# Editing a minibinder against a polymer-forming cytoskeletal protein

The starting design was a 93-residue minibinder that laid a strand alongside a strand of its target, a polymer-forming cytoskeletal protein from Paenibacillaceae (possibly a single domain of it). All structures and outcomes here came from computation, and none was measured experimentally.

Target sequence: MRRKNKQPAGTRYTLIGLGTSAQGKLECEANLRIEGHFQGEIECAGQVVIGETGEAKSSIRGAEIIVAGHVIGDIVSEGKLTITGSGQVDGNVNVTKLVIVEGGLLNGSSHMEREAAVQAFSKNKDKDMEKGSDKQADKSPVKKQTPRPEAG

Starting binder: GSYSAVKDADGEIIDVKFEKTEDNTSIQFRFENGEIIIIFTKKLKEIKFDKKKKSIKLLRDGKIKHQLNFKNISKENFEKAVELLEEFKKELR

Co-folded model of the target and the binder:
Amino acid sequence: MRRKNKQPAGTRYTLIGLGTSAQGKLECEANLRIEGHFQGEIECAGQVVIGETGEAKSSIRGAEIIVAGHVIGDIVSEGKLTITGSGQVDGNVNVTKLVIVEGGLLNGSSHMEREAAVQAFSKNKDKDMEKGSDKQADKSPVKKQTPRPEAG
Amino acid sequence: GSYSAVKDADGEIIDVKFEKTEDNTSIQFRFENGEIIIIFTKKLKEIKFDKKKKSIKLLRDGKIKHQLNFKNISKENFEKAVELLEEFKKELR
């Protein structure tokens, strides 16, 4: 085990190219792109991209996940999942931010893990909605993420 | 055709925001538990609401392009989200 650990995730990637089939557990510290077929488990610290030709029969955990191909399995991320117009996910997703582009399909449920509840006041029931729907009090709750090692 | 479906989103919707450009429309739902759901679609022509099933359908040319189902929010909260989207719907005529 080499000493270095905090490598910048944005510059390294692993590619499973078109025409490749692989199975097992794929652990990746950086980014992962799948254009071929993978079956098993994927745990990636960075971005996971299932390309348009890619198929993953796999659970997937990543910091950010983009599906332009086909995923059969569950997806978990503390960040964002994007299902592009060519993408399809058959399974359940548990992510903080879910983006679905026209044409994309989520055949399953979106479910967010329990977090400290944010008190919601429906104070804007009246007419605070005006042209352009542009009235956010920018204050979005910051989700605090901790990989939760189960006591066991 | 193709369509998107989301079911069982948790928590109440606390804000709905949409943006429209020449080519695209996006609708963002922010939930009290911190979850955010963003739907990107090309030129949106029509929005239909089903208050009984608490669902929203985004259509173009009579075809469903997105369908969102909000199983775990209150009926009152769903209807408020609908009110916010009705203003946008008027611009789609």
């Amino acid at each position: 085990m080499r000493r270095k650990n905090k490598q910048p995730a944005g510059t390294r990637y692993t590619l499973i190219g078109l025409g490749t089939s692989a199975q097992g557990k794929l652990e990746c510290e950086a980014n992962l792109r799948i254009e071929g077929h993978f079956q098993g488990e994927i745990e990636c610290a960075g971005q996971v991209v299932i390309g348009e030709t890619g198929e993953a029969k796999s659970s997937i955990r990543g910091a950010e996940i983009i599906v332009a191909g086909h995923v059969i399995g569950d997806i978990v991320s503390e960040g964002k999942l994007t299902i592009t117009g060519s993408g399809q996910v058959d399974g359940n997703v548990n992510v903080t931010k879910l983006v679905i582009v026209e044409g994309g399909l989520l055949n399953g449920s979106s479910h967010m893990e329990r977090e400290a509840a944010v008190q919601a006041f429906s104070k804007n029931k009246d007419k605070d909605m005006e042209k352009g729907s542009d009235k956010q009090a920018d204050k979005s709750p910051v989700k605090k993420q901790t990989p939760r090692p189960e006591a066991g | 055709g193709s369509y998107s479906a989301v079911k069982d989103a948790d928590g109440e919707i606390i804000d709905v925001k949409f943006e429209k450009t020449e080519d695209n429309t996006s609708i963002q739902f922010r939930f009290e538990n911190g979850e955010i759901i963003i739907i990107f679609t090309k030129k949106l022509k029509e929005i239909k609401f089903d208050k009984k099933k608490k669902s929203i359908k985004l259509l173009r040319d009579g075809k469903i392009k997105h369908q969102l189902n909000f199983k775990n929010i209150s009926k009152e909260n769903f209807e408020k989200a609908v009110e916010l989207l009705e203003e946008f719907k008027k611009e789609l005529r």

On the binder's fourth strand, I36, I38 and F40 made backbone hydrogen bonds with target T96, L98, I100 and E102, and rested against target K97, V99 and V101. At one end, binder E35 hydrogen-bonded to target S110 and touched M112. At the other, binder T41, K42, K65 and H66 surrounded target E102, which formed a salt bridge with binder R60. On the first strand, binder S4 hydrogen-bonded to the backbone of target G104.

Each trial edited the best binder so far, called the baseline, and was compared with it.

## Trial 1: A5Y

With A5Y, the modelled interface improved. The first-strand alanine had only grazed target L105 and L106. In a shifted pose, Y5 made backbone hydrogen bonds with target G104 and L106, and binder K7 also paired with L106, although binder H66 left target I100. Since the new bonds involved the backbone, tyrosine probably helped indirectly, by settling this strand against the target. A5Y was carried forward.

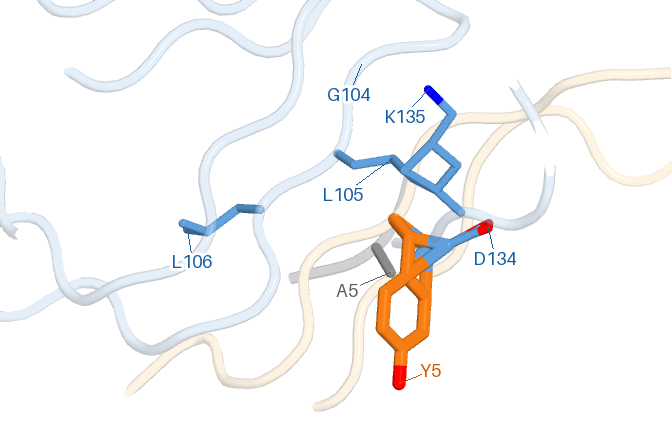
A5Y near target G104, L105 and L106, with the old binder laid onto the new pose, the old side chain gray, the new one orange and target residues blue. Each close-up shows one of several predicted models, with close polar atoms joined by dashes; the text goes by what most predictions agree on, which may be fewer bonds.

## Trial 2: D8G, E35D, K65E

The modelled interface deteriorated sharply with D8G, E35D and K65E, and no reliable pose emerged. Binder loop residue D8 had paired with the backbone of target G108 and S110 and hydrogen-bonded to S109. Binder E35 had bonded to target S110, and K65 had touched target E102. Glycine may have loosened the loop, but its effect was not isolated.

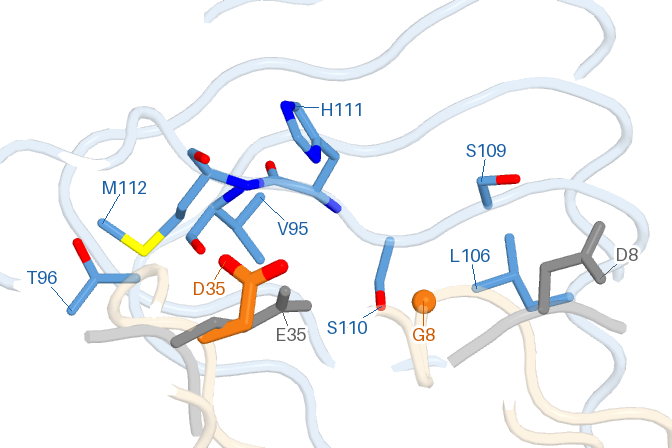
E35D and D8G on the earlier pose, near target T96, S109 and S110.

## Trial 3: K7F, I38V, F88T

K7F, I38V and F88T caused a large deterioration, leaving the binder's placement uncertain. Binder K7 had lain against target N107 and G108, and I38 against target K97 and V99, while helix residue F88 had no lasting target contact. Valine may have covered the target strand less well, or threonine may have disturbed the binder's fold.

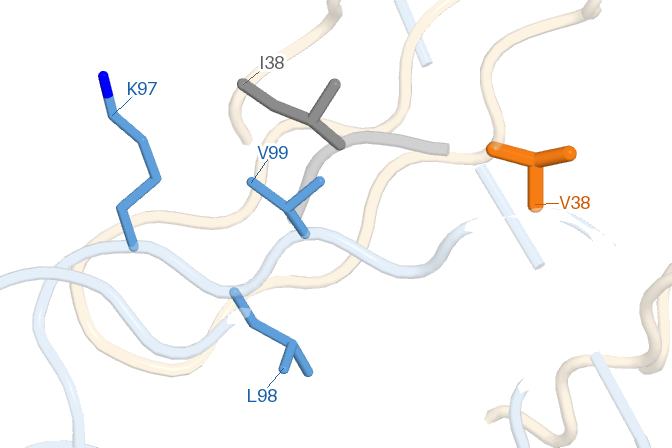
I38V on the earlier pose, beside target K97, L98 and V99.

## Trial 4: K17S, I38S, F40W

After K17S, I38S and F40W, the modelled interface deteriorated severely. Binder I38 and F40 had both leaned on target V99, whereas second-strand K17 had no steady partner on the target. No dependable pose remained. Serine plausibly offered too little nonpolar surface at position 38, or tryptophan too much bulk at 40.

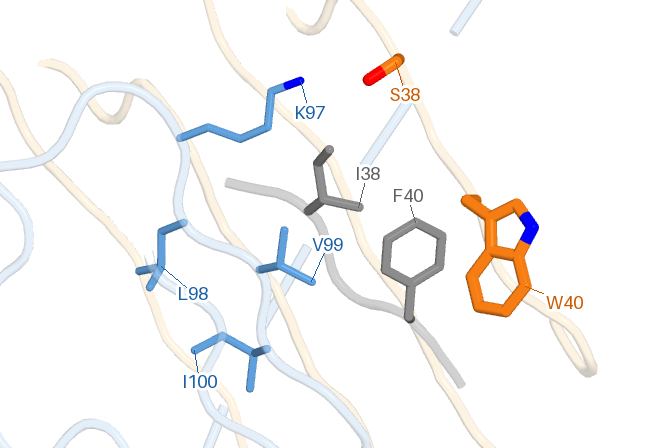
F40W and I38S on the earlier pose, along target K97 to I100.

## Trial 5: S4F, V16D, K65R

Combining S4F, V16D and K65R made the modelled interface deteriorate greatly, with no trustworthy pose. Binder S4 had nestled against target E102, G103 and G104, where a phenyl ring might not fit, and K65 had also touched E102. V16 had no regular target contact, but a charge there could have unsettled the binder's second strand.

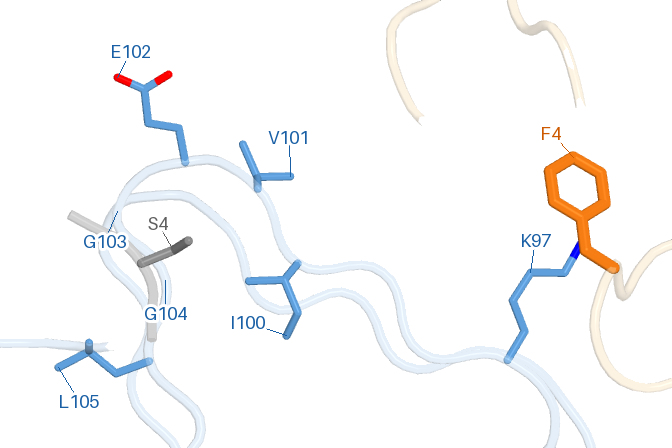
S4F on the earlier pose, near target E102, G103 and G104.

## Trial 6: E35N

E35N alone brought a steep deterioration. Glutamate had hydrogen-bonded to target S110, and with the shorter, neutral asparagine the binder could not be placed reliably. In this sequence context, asparagine apparently could not make up for that contact.

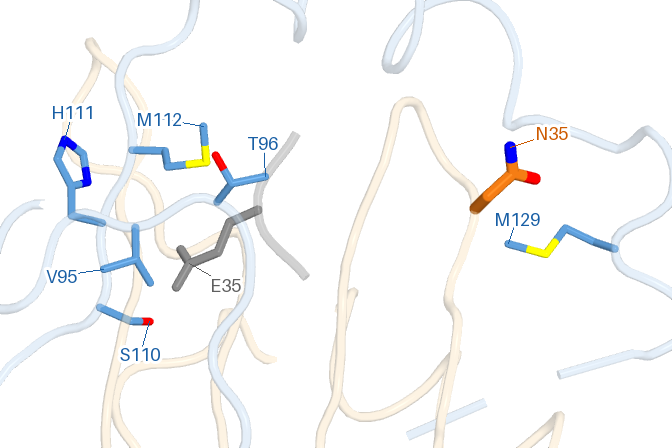
E35N on the earlier pose, near target V95, T96 and S110.

## Trial 7: I37V, F40L, K65R

The modelled interface deteriorated under I37V, F40L and K65R. Locally little changed: binder V37 still met target L98, L40 kept target V99 and added V101, and R65 touched target E102. The pose moved, however, and binder Y5 traded its backbone bonds to target G104 and L106 for packing against I100 and L106. That lost pairing may explain the decline.

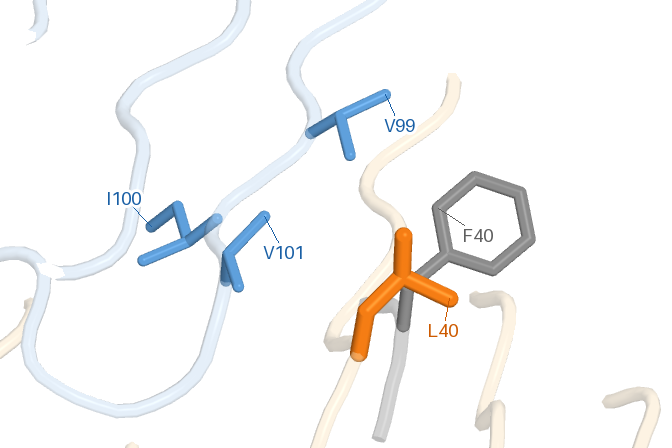
F40L beside target V99, I100 and V101.

## Trial 8: E32P

E32P left the modelled interface essentially unchanged. This binder loop residue had only brushed target R114, and proline made no persistent contact in the shifted pose. The position seemed to contribute little, and the edit was not kept.

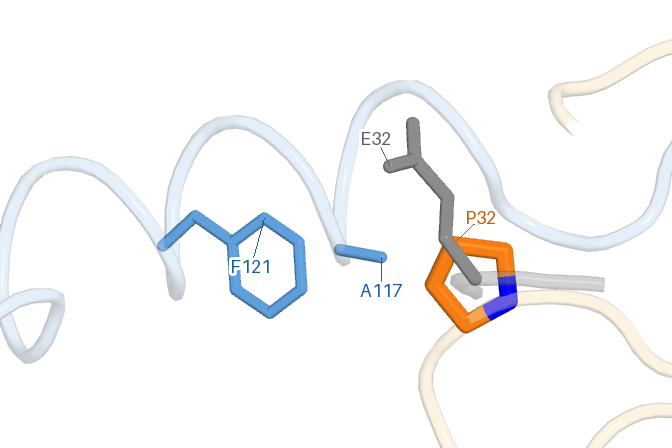
E32P near target A117 and F121, with the old binder laid onto the new pose.

## Trial 9: Y5Q, E35Y, I38F

With Y5Q, E35Y and I38F, the modelled interface held about level. Binder Y35 kept the bond to target S110 and spread over V95, T96, L98, H111 and M112. As the pose shifted, though, binder Q5 kept its pairing with target L106 but not G104, F38 touched target V99 but not K97, and D8 lost its bond to target S109. Gains and losses may have cancelled, and the baseline stayed.

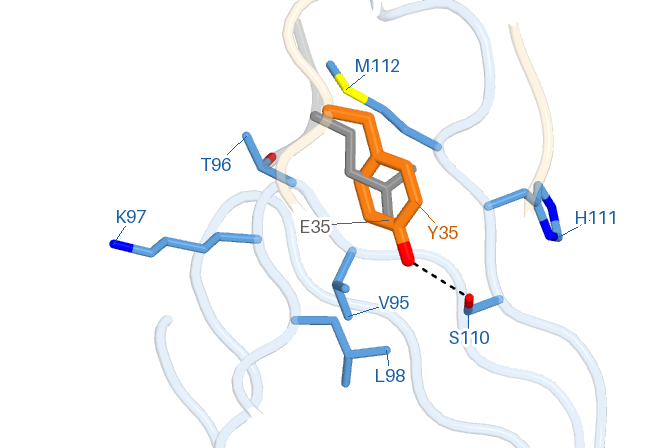
E35Y near target V95, T96, S110 and M112, with the old binder laid onto the new pose.

## Trial 10: Y3D, D8E, I14L

A large deterioration followed Y3D, D8E and I14L, and the pose became uncertain. Binder Y3 had only skimmed target G103 to L105, and I14 had no stable target contact. D8 had been closely engaged with target G108 to S110, so the longer glutamate may have fitted poorly despite its identical charge.

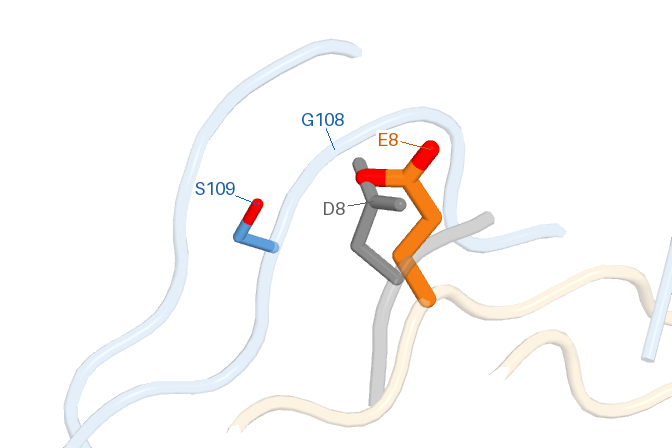
D8E on the earlier pose, beside target G108 and S109.

## Trial 11: N33G, I36S, I39R

N33G, I36S and I39R made the modelled interface deteriorate markedly, leaving no credible pose. Binder N33 had rested on target M112, I36 on target K97, and I39 lightly on target I100. Isoleucine favors strands, so replacing it twice with polar residues may have weakened the binder's pairing edge.

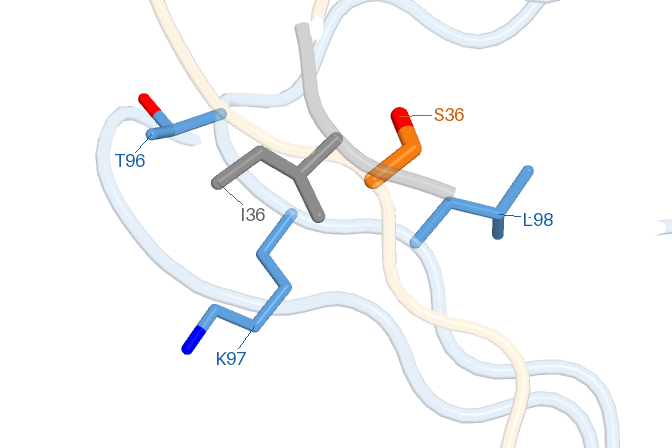
I36S on the earlier pose, beside target T96, K97 and L98.

## Trial 12: E35R, I39V, L84Y

The modelled interface deteriorated heavily after E35R, I39V and L84Y. Arginine reversed the charge of the residue that had bonded to target S110, valine shortened a side chain that had scarcely reached target I100, and tyrosine enlarged a helix residue lacking steady target contact. Without a reliable pose, the cause stayed unresolved.

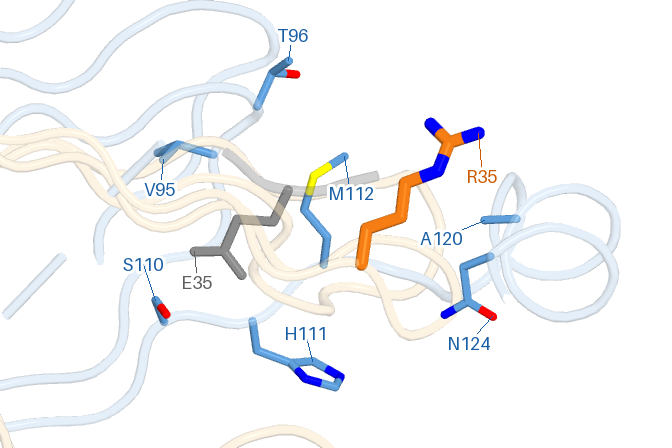
E35R on the earlier pose, near target S110, H111 and M112.

## Trial 13: S4T, I36N, Q67Y

S4T, I36N and Q67Y produced a major deterioration. Binder N36 preserved the contacts with target T96 to L98, and position 67 still had no consistent contact. T4, however, left target E102 to G104 and only grazed L105. In the altered pose, binder Y5, K7 and D8 lost hydrogen bonds to target G104, L106 and S109, respectively. Together with S4F, this suggested limited room at position 4, though neither edit was tested alone.

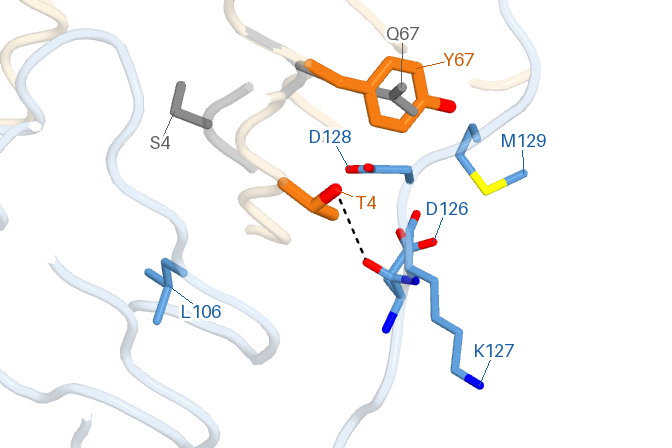
S4T and Q67Y with target L106 and D126 to M129, the old binder laid onto the new pose.

## Trial 14: Y3P, Y5A, F40D

Under Y3P, Y5A and F40D, the modelled interface deteriorated drastically and no pose was convincing. Y5A undid the edit that had brought pairing with target G104 and L106, and proline constrained the nearby binder loop. Aspartate put a charge where F40 had met the nonpolar target V99, probably a poor match.

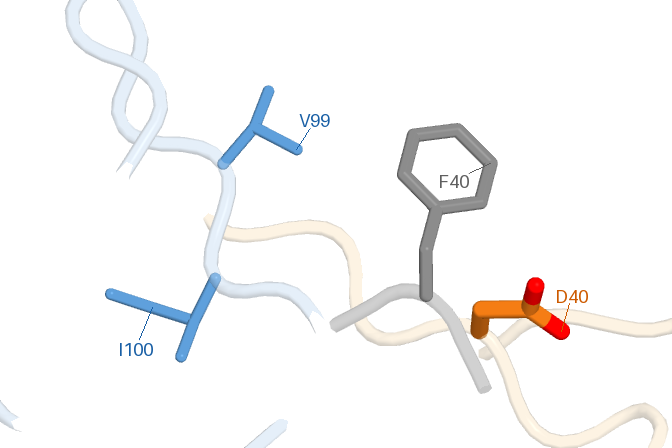
F40D on the earlier pose, beside target V99 and I100.

## Trial 15: E35N, I37L, K65R

With E35N, I37L and K65R, the modelled interface improved greatly. Binder N35 gave up target S110, instead bonding to the backbone of V95 and H111 and touching T96 and M112. Binder L37 stayed on target L98, and R65 only brushed target E102. Farther away, binder S4 exchanged packing on target G104 for hydrogen bonds to the backbone of V101, G103 and G104.

An amide can both donate and accept hydrogen bonds, which suits exposed backbone. Yet E35N alone had been very damaging, so it apparently depended on its companions, perhaps the nearby L37. All three edits entered the baseline.

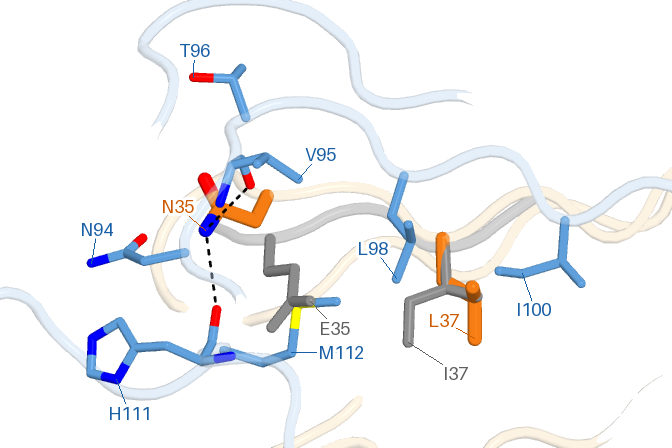
E35N and I37L near target V95, T96, L98, H111 and M112.

## Trial 16: F31L

F31L caused the modelled interface to deteriorate sharply. On the binder's third strand, phenylalanine had reached target M112, whereas leucine kept no steady contact. The pose shifted, and binder D10 lost backbone bonds with target S110, M112 and E113. The larger ring may have held this stretch of target in position.

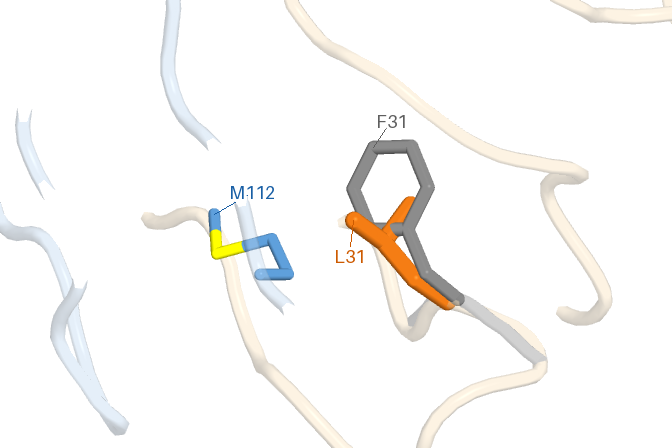
F31L beside target M112, with the old binder laid onto the new pose.

## Trial 17: F40L, H66L, N77S

The modelled interface improved with F40L, H66L and N77S. Binder L40 retained its backbone pairing and its contact with target V101 while adding V99. Seventh-strand L66 only skimmed target I100 and E102, where histidine had pressed on E102, and helix position 77 still had no lasting contact. Binder Y5 gained packing on target L105 and N107, T41 swapped its hydrogen bond to target E102 for packing, and S4 lost its bond to target V101.

Leucine may suit the target's valines, but F40L had also been part of the deterioration in trial 7 and could not take sole credit. All three edits were kept.

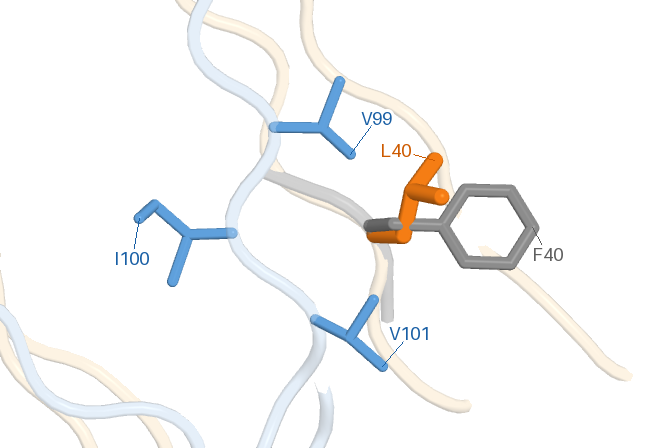
F40L beside target V99, I100 and V101.

## The resulting design

The best design came from trial 17 and carried A5Y, E35N, I37L, F40L, K65R, H66L and N77S. Its interface was confidently predicted and greatly improved over the start.

Final binder: GSYSYVKDADGEIIDVKFEKTEDNTSIQFRFENGNILIILTKKLKEIKFDKKKKSIKLLRDGKIRLQLNFKNISKESFEKAVELLEEFKKELR

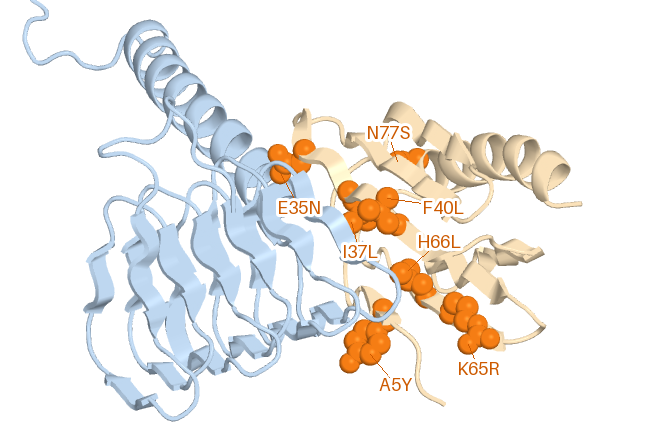
The final complex, with the target pale blue, the binder pale orange and side chains that differ from the start as orange spheres.

## What this target wants from a binder

The predictions favored backbone pairing along two stretches: binder positions 36, 38 and 40 with target T96 to E102, and binder Y5, K7 and D8 with target G104 to S110. The first was best served by nonpolar side chains, with binder L37 on target L98, I38 on target K97 and V99, I39 on target I100, and L40 on target V99 and V101. The second did best with a small serine at binder position 4, tyrosine at 5, and aspartate at 8 bonding to target S109.

At the ends, the predictions favored polar and basic binder residues (T41, K42, R60 and R65) around target E102, and phenylalanine over leucine at binder position 31. Asparagine at 35, bonded to target backbone, was favored only alongside L37 and R65.

The clearest edits to avoid were F31L and E35N on its own. Combined edits argued more tentatively against enlarging binder position 4, replacing D8, or putting polar or charged side chains at positions 36 and 38 to 40.